The target is a phosphoesterase from Desulfobacterales.

Target sequence: MTKIGVISDTHMRMPNERMFRLAERQFKDVSMVLHAGDLVSIRVLDAFIDKKVVAVCGNMCERDSTQVLSPKEVITVEGVRIGLIHGYGSRTGLEDRIFKEFDDVEAIVYGHTHSPANHLKQGVLMFNPGAFTSYSMGTETGTVGVLTVDEKGISGEILPL

Starting binder: SKYGGMTLNQFEDKLFRLMRLAAKTHDLKVLDEIEQLMRENPEYAKEHRKTYEGVKQMVLEAQ

Structure prediction before any mutation:
Amino acid sequence: MTKIGVISDTHMRMPNERMFRLAERQFKDVSMVLHAGDLVSIRVLDAFIDKKVVAVCGNMCERDSTQVLSPKEVITVEGVRIGLIHGYGSRTGLEDRIFKEFDDVEAIVYGHTHSPANHLKQGVLMFNPGAFTSYSMGTETGTVGVLTVDEKGISGEILPL
Amino acid sequence: SKYGGMTLNQFEDKLFRLMRLAAKTHDLKVLDEIEQLMRENPEYAKEHRKTYEGVKQMVLEAQ
């Protein structure tokens, strides 16, 4: 059984206190972290310096970072293939568009909408952790995700910050 | 000063490693190292003060 932390839409150049707290709380026991895009700089992932991280480019990637991020990635965990992409265009039809970006995956992790998603589409888990940086009524209300890979395949959970 | 002459990237690399270590270990000596690093690099440290206070609170809460 492998647990994977999932975040998206941080919109930050560097980690803040909430990111260091996430690393010690919701993500304490995850073996890796996926970032589904809209980071200003890859430095935001330095809160997870002791874990494996994979990120994709979104709408706010810095061109001058020490690494150029790909627009999409496929990660294999215990034989399970996971697509990772930020997403693009209108919220309408978004899942149909990103679904066509991958072949032979059991899950697609995405962002862009800032809206959590955790459901099946044609047998593929469609998983959006929601935005890490979000506000409601003047209060920060961000969410994150945890994926679990085990003998039954892959499942997800959305968690509040 | 042990940290004189470092670049912003070198400062931030060391700072974030120390912050992660402090948050993970709850070791007060690591907070002392961070505070020394920030005192020796006051211009670089300005942007990181709020985040450091948050990490420091995490360590103090765990005592």

Every structure and every effect on binding described here is computed rather than measured.

What happens when Glu12, in the binder's first helix, changes to Trp? The design ranks better and becomes the parent, the best design so far and the one that new substitutions build on. Glu12 forms salt bridges with the target's Arg13 and Arg43, whereas Trp12 lies against Met14 and Arg43. A broad aromatic ring can cover both methionine and the long side chain of arginine, which may be worth more here than the charge pairs. Nearby contacts shift too, with binder Phe16 letting go of target Arg43.

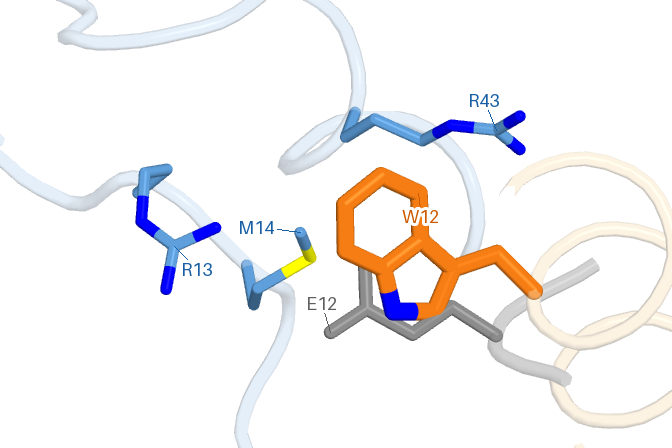
Glu12 to Trp, with the old side chain in gray, the new one in orange, and target Arg13, Met14 and Arg43 in blue. These views use one predicted model apiece and draw its polar contacts as dashes; the text counts only contacts that most of the models share.

How does Met19 to Trp fare, further along the same helix? It ranks far worse, so Met19 stays. In the parent, this methionine rests on the target's Phe20. With tryptophan, the binder cannot be placed reliably, leaving no new contacts to interpret. Perhaps a flexible side chain fits beside Phe20 where a rigid double ring cannot.

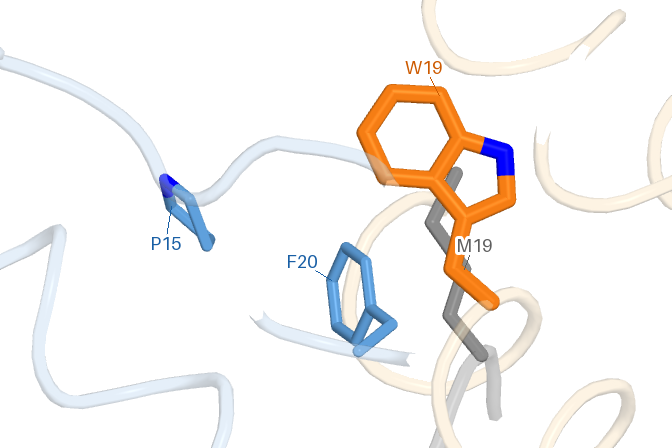
Met19 to Trp, with target Pro15 and Phe20.

What about Arg20 to Ala, also in the first helix? This trial ranks better, and the substitution is kept. Arg20 reaches across the target's Ala23, Ile49 and Asp50 and makes salt bridges with Glu24 and Asp50. Alanine gives up those bridges and tucks against target Phe20, Ala47 and Ile49, while binder Lys24 gains contact with target Glu24. A methyl group probably lets the helix sit more snugly on this nonpolar patch.

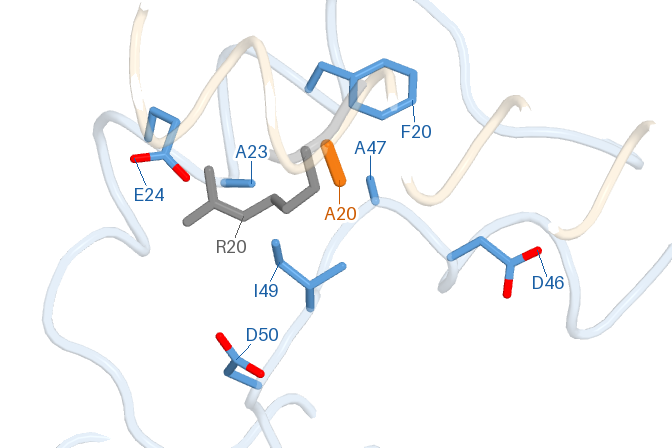
Arg20 to Ala, among target Phe20, Ala23, Glu24, Asp46, Ala47, Ile49 and Asp50.

What comes of pairing Asp13 to Glu with Phe16 to Val in that helix? The pair ranks worse and is dropped. Asp13 has a salt bridge to target Arg43, which the longer glutamate only grazes. Valine keeps phenylalanine's contacts with target Met14, Pro15 and Asp46 and adds Arg43, but offers less surface. Binder Asn9 also loses a backbone hydrogen bond with Arg43. Either substitution could be responsible.

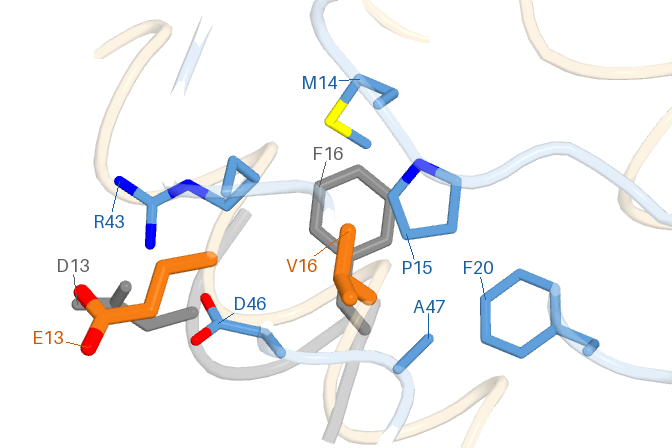
Phe16 to Val and Asp13 to Glu, with target Met14, Pro15, Phe20, Arg43, Asp46 and Ala47.

How does the binder respond to Glu43 to Asp in its third helix? It ranks about the same, and the parent stands. Neither residue makes lasting contact with the target, so shortening the side chain while keeping its charge presumably leaves the interface alone.

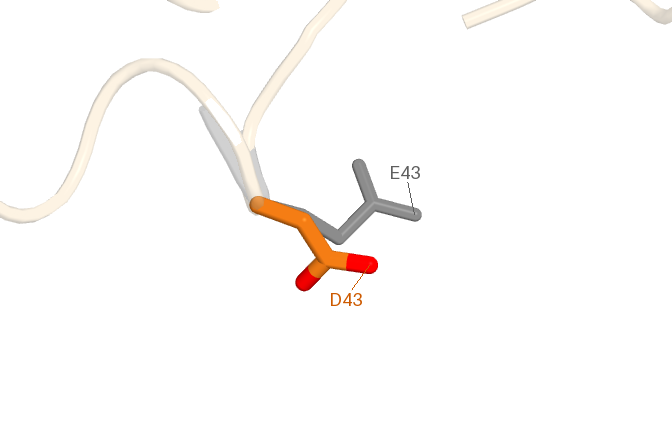
Glu43 to Asp, with no target residue near enough to draw.

Back in the first helix, what does Asn9 to Tyr do? The result ranks worse, and Asn9 is retained. Asparagine hydrogen-bonds with the target's Arg43, including through the backbone, while tyrosine hardly meets that residue. The short amide seems to have a reach and geometry that the bulky phenol cannot reproduce.

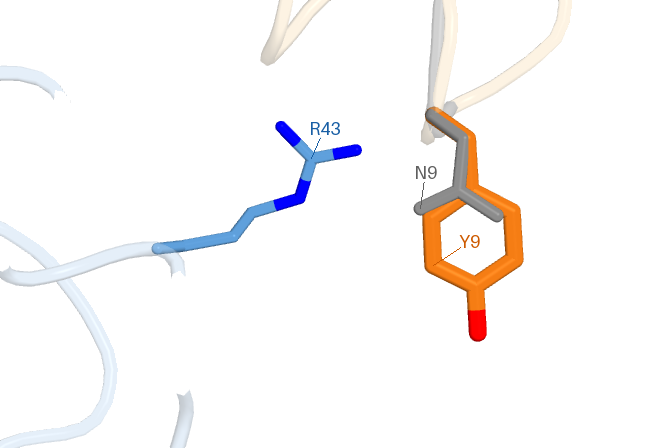
Asn9 to Tyr, beside target Arg43.

And if the binder's Ala20 changes to Met? That ranks far worse, leaving the parent as it is. Alanine touches the target's Phe20, Ala47 and Ile49, but methionine holds on to Ile49 alone. Both side chains are nonpolar, so size is the likely problem: a longer one may prop the helix away from the surface.

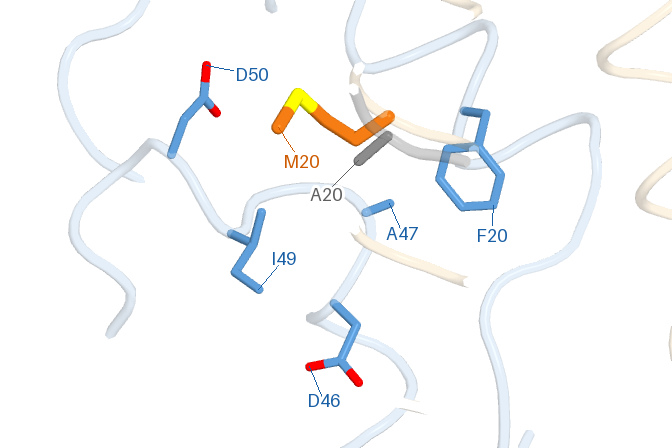
Ala20 to Met, with target Phe20, Asp46, Ala47, Ile49 and Asp50.

What is the effect of Thr7 to Asn, in a binder loop, together with Ala23 to Val in the first helix? The combination ranks better, and both pass into the new parent. Position 7 has no stable contact before or after. Binder Ala23 only skims the target's Phe20 and Glu24, whereas the branched valine settles against both.

Around it, binder His26 gains a hydrogen bond and packing with target Glu24, and binder Met58 reaches target Glu17. In exchange, binder Ala20 leaves target Phe20 and binder Lys24 leaves target Glu24. Valine filling a gap is a plausible explanation, though this trial cannot separate the two substitutions.

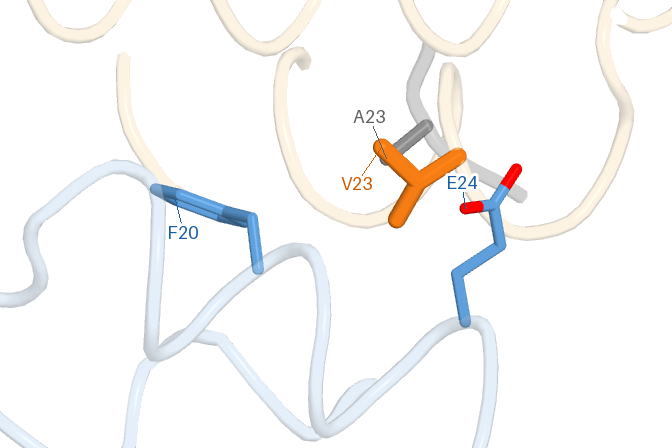
Ala23 to Val, with target Phe20 and Glu24.

Where do Asn9 to Thr and Ala20 to Leu leave the design? It ranks far worse, and neither is adopted. Threonine lacks asparagine's hydrogen bonds and scarcely reaches target Arg43. Leucine trades alanine's close fit on target Ala47 and Ile49 for glancing contact with those residues, Phe20 and Asp50. The binder's Leu21 and Val23 also lose their packing, suggesting that the first helix is unseated, although the blame cannot be divided from this pair alone.

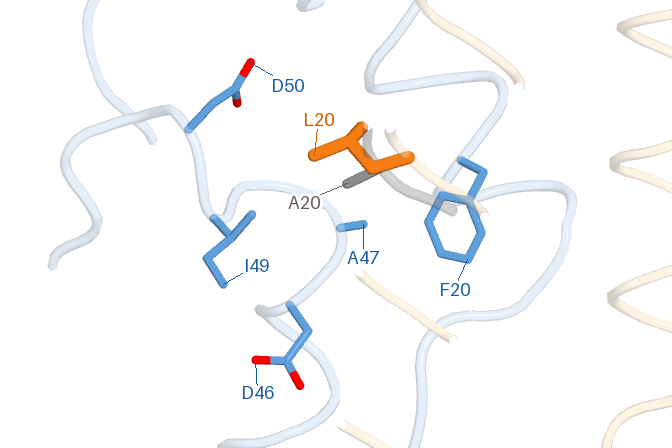
Ala20 to Leu, with target Phe20, Asp46, Ala47, Ile49 and Asp50.

How does Phe16 to Arg compare with the parent? It ranks far worse and is discarded. Arginine preserves the contacts with target Met14, Pro15 and Asp46, and even forms a salt bridge with Asp46. However, it also presses a positive charge against target Arg43, and binder Trp12 loses its hold on that residue. Repulsion and the loss of an aromatic surface probably outweigh the new bridge.

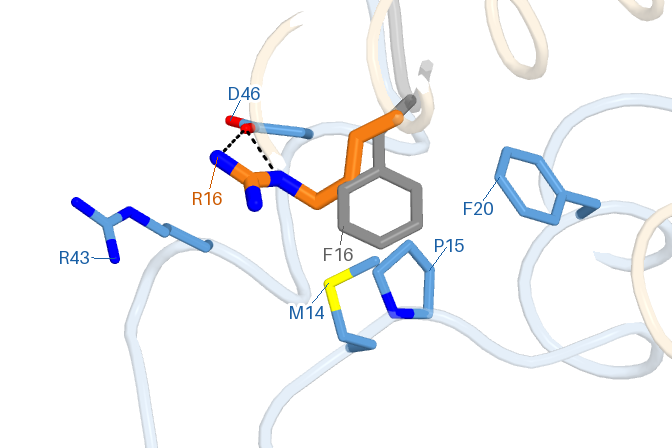
Phe16 to Arg, with target Met14, Pro15, Phe20, Arg43 and Asp46.

What follows from Trp12 to Glu, which restores the starting residue? The variant ranks worse, so Trp12 remains. Tryptophan's packing on target Met14 and Arg43 disappears, and the binder adopts a different pose in which Glu12 pairs with target Arg25. This agrees with the first trial and suggests that the ring helps hold the binder in place.

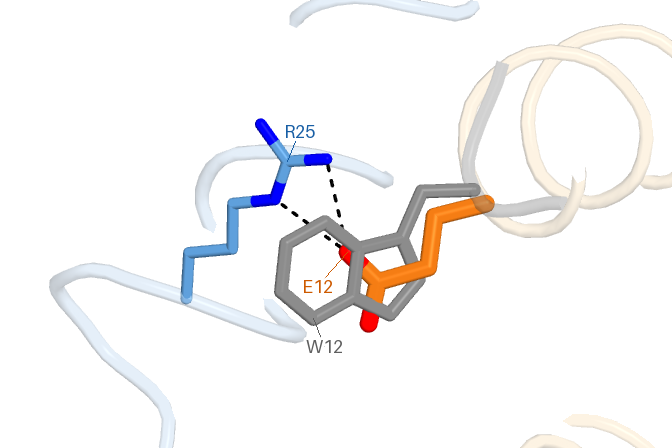
Trp12 to Glu, with the old binder laid onto the new pose and target Arg25 drawn.

What does Ala20 to Leu do by itself? This one ranks far worse, and the parent keeps alanine. Leucine contacts target Phe20 in place of Ala47 and Ile49. The binder's Leu21 and Lys24 both come away from Ile49, and its Asn9 loses a hydrogen bond to target Arg43. Leucine is therefore damaging without any substitution at position 9. Taken with methionine and the original arginine, it points to a site with little room.

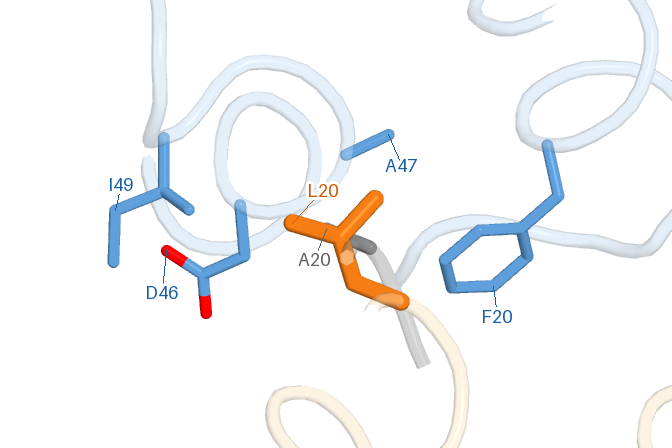
Ala20 to Leu, with target Phe20, Asp46, Ala47 and Ile49.

How does a charge reversal in the third helix, Lys50 to Glu, turn out? The ranking is essentially unchanged, and Lys50 stays. Lysine just brushes the target's Glu17, and glutamate has no consistent partner. Any attraction between the lysine and Glu17 appears too marginal to matter.

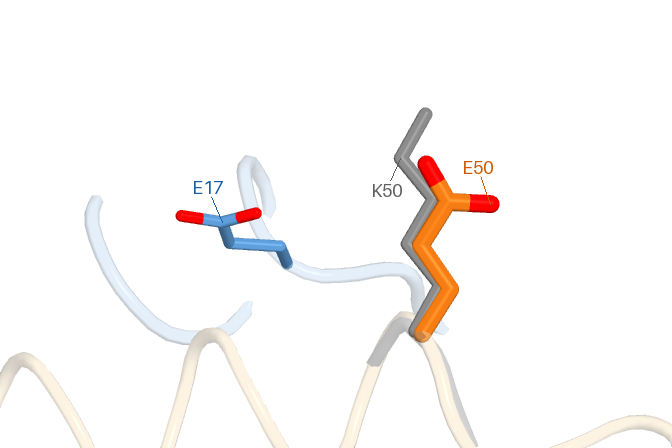
Lys50 to Glu, with target Glu17.

What if Asn9 to Gln and Lys24 to Phe are combined in the first helix? Together they rank far worse and are set aside. In the parent, Asn9 hydrogen-bonds to target Arg43, while Lys24 lies along target Ile49 and forms a salt bridge with Asp50. The variant sits in another pose, with Gln9 faintly touching target Arg21 and Arg25, and Phe24 finding no regular contact. Losing polar anchors at both ends of the helix may free it to move, but neither substitution is tested alone.

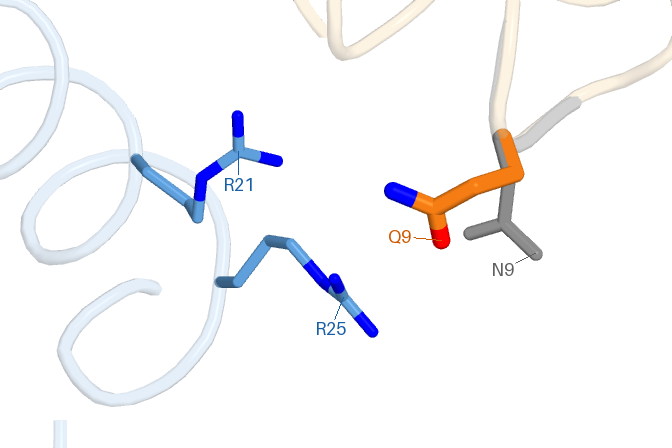
Asn9 to Gln, with the old binder laid onto the new pose and target Arg21 and Arg25 drawn.

Where does the binder's Lys50 to Gln land? It ranks roughly level with the parent, which is retained. Glutamine, like lysine, makes only slight contact with target Glu17. Positive, negative and neutral side chains all fare alike here, as would be expected at the fringe of an interface.

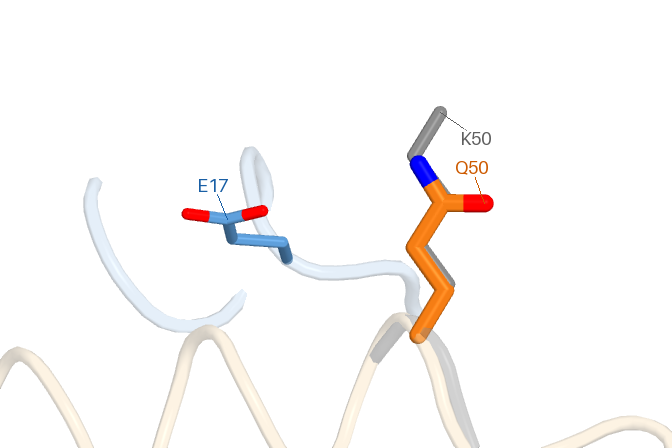
Lys50 to Gln, with target Glu17.

What happens with Glu47 to Leu, in the third helix? The design ranks far worse, and the substitution is rejected. Glu47 has only a light contact with target Met14 in the parent, yet the leucine variant yields no dependable pose. The contacts do not explain so large a drop.

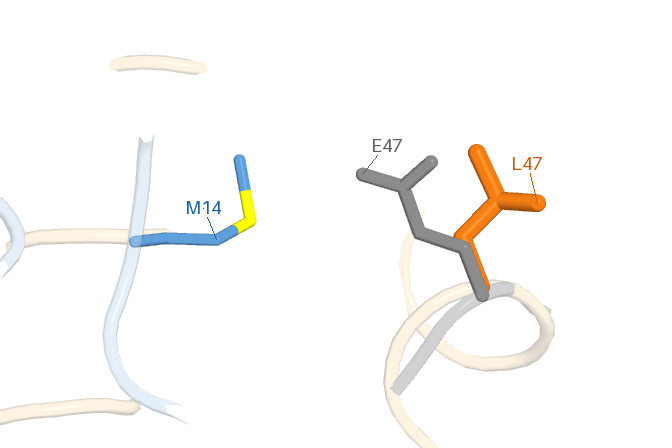
Glu47 to Leu, with the variant laid onto the parent's pose and target Met14 drawn.

The best design overall comes from the eighth trial and carries Thr7 to Asn, Glu12 to Trp, Arg20 to Ala and Ala23 to Val. It ranks far better than the start, and its interface is predicted with confidence.

Final binder: SKYGGMNLNQFWDKLFRLMALAVKTHDLKVLDEIEQLMRENPEYAKEHRKTYEGVKQMVLEAQ

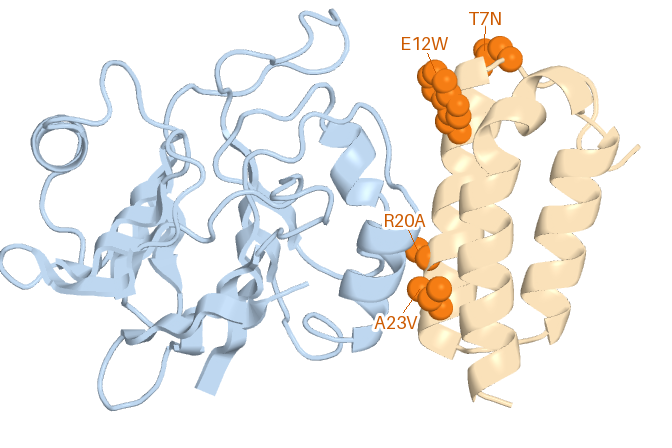
The whole final complex, with the target in pale blue, the binder in pale orange, and side chains that differ from the start as orange spheres.

For this target, the predictions favor a first helix with nonpolar side chains of well-matched sizes. Aromatic Trp12 and Phe16 cover the area around target Met14. Flexible Met19 meets target Phe20, as does Val23, whose benefit is seen only alongside Asn7. Binder position 20 does best small, with alanine against target Ala47 and Ile49. From the third helix, Thr51, Val55 and Met58 also gather around target Phe20, though no trial varies them.

Polar contacts frame this core: binder Asn9 and Asp13 engage target Arg43, binder Lys24 pairs with target Asp50, and binder His26 hydrogen-bonds to target Glu24. The predictions favor keeping these, along with binder Glu47, while binder positions 43 and 50 tolerate the substitutions tried. They disfavor long side chains at binder position 20, tryptophan at 19, arginine at 16, glutamate at 12, and replacements for Asn9 that give up its hydrogen bonds.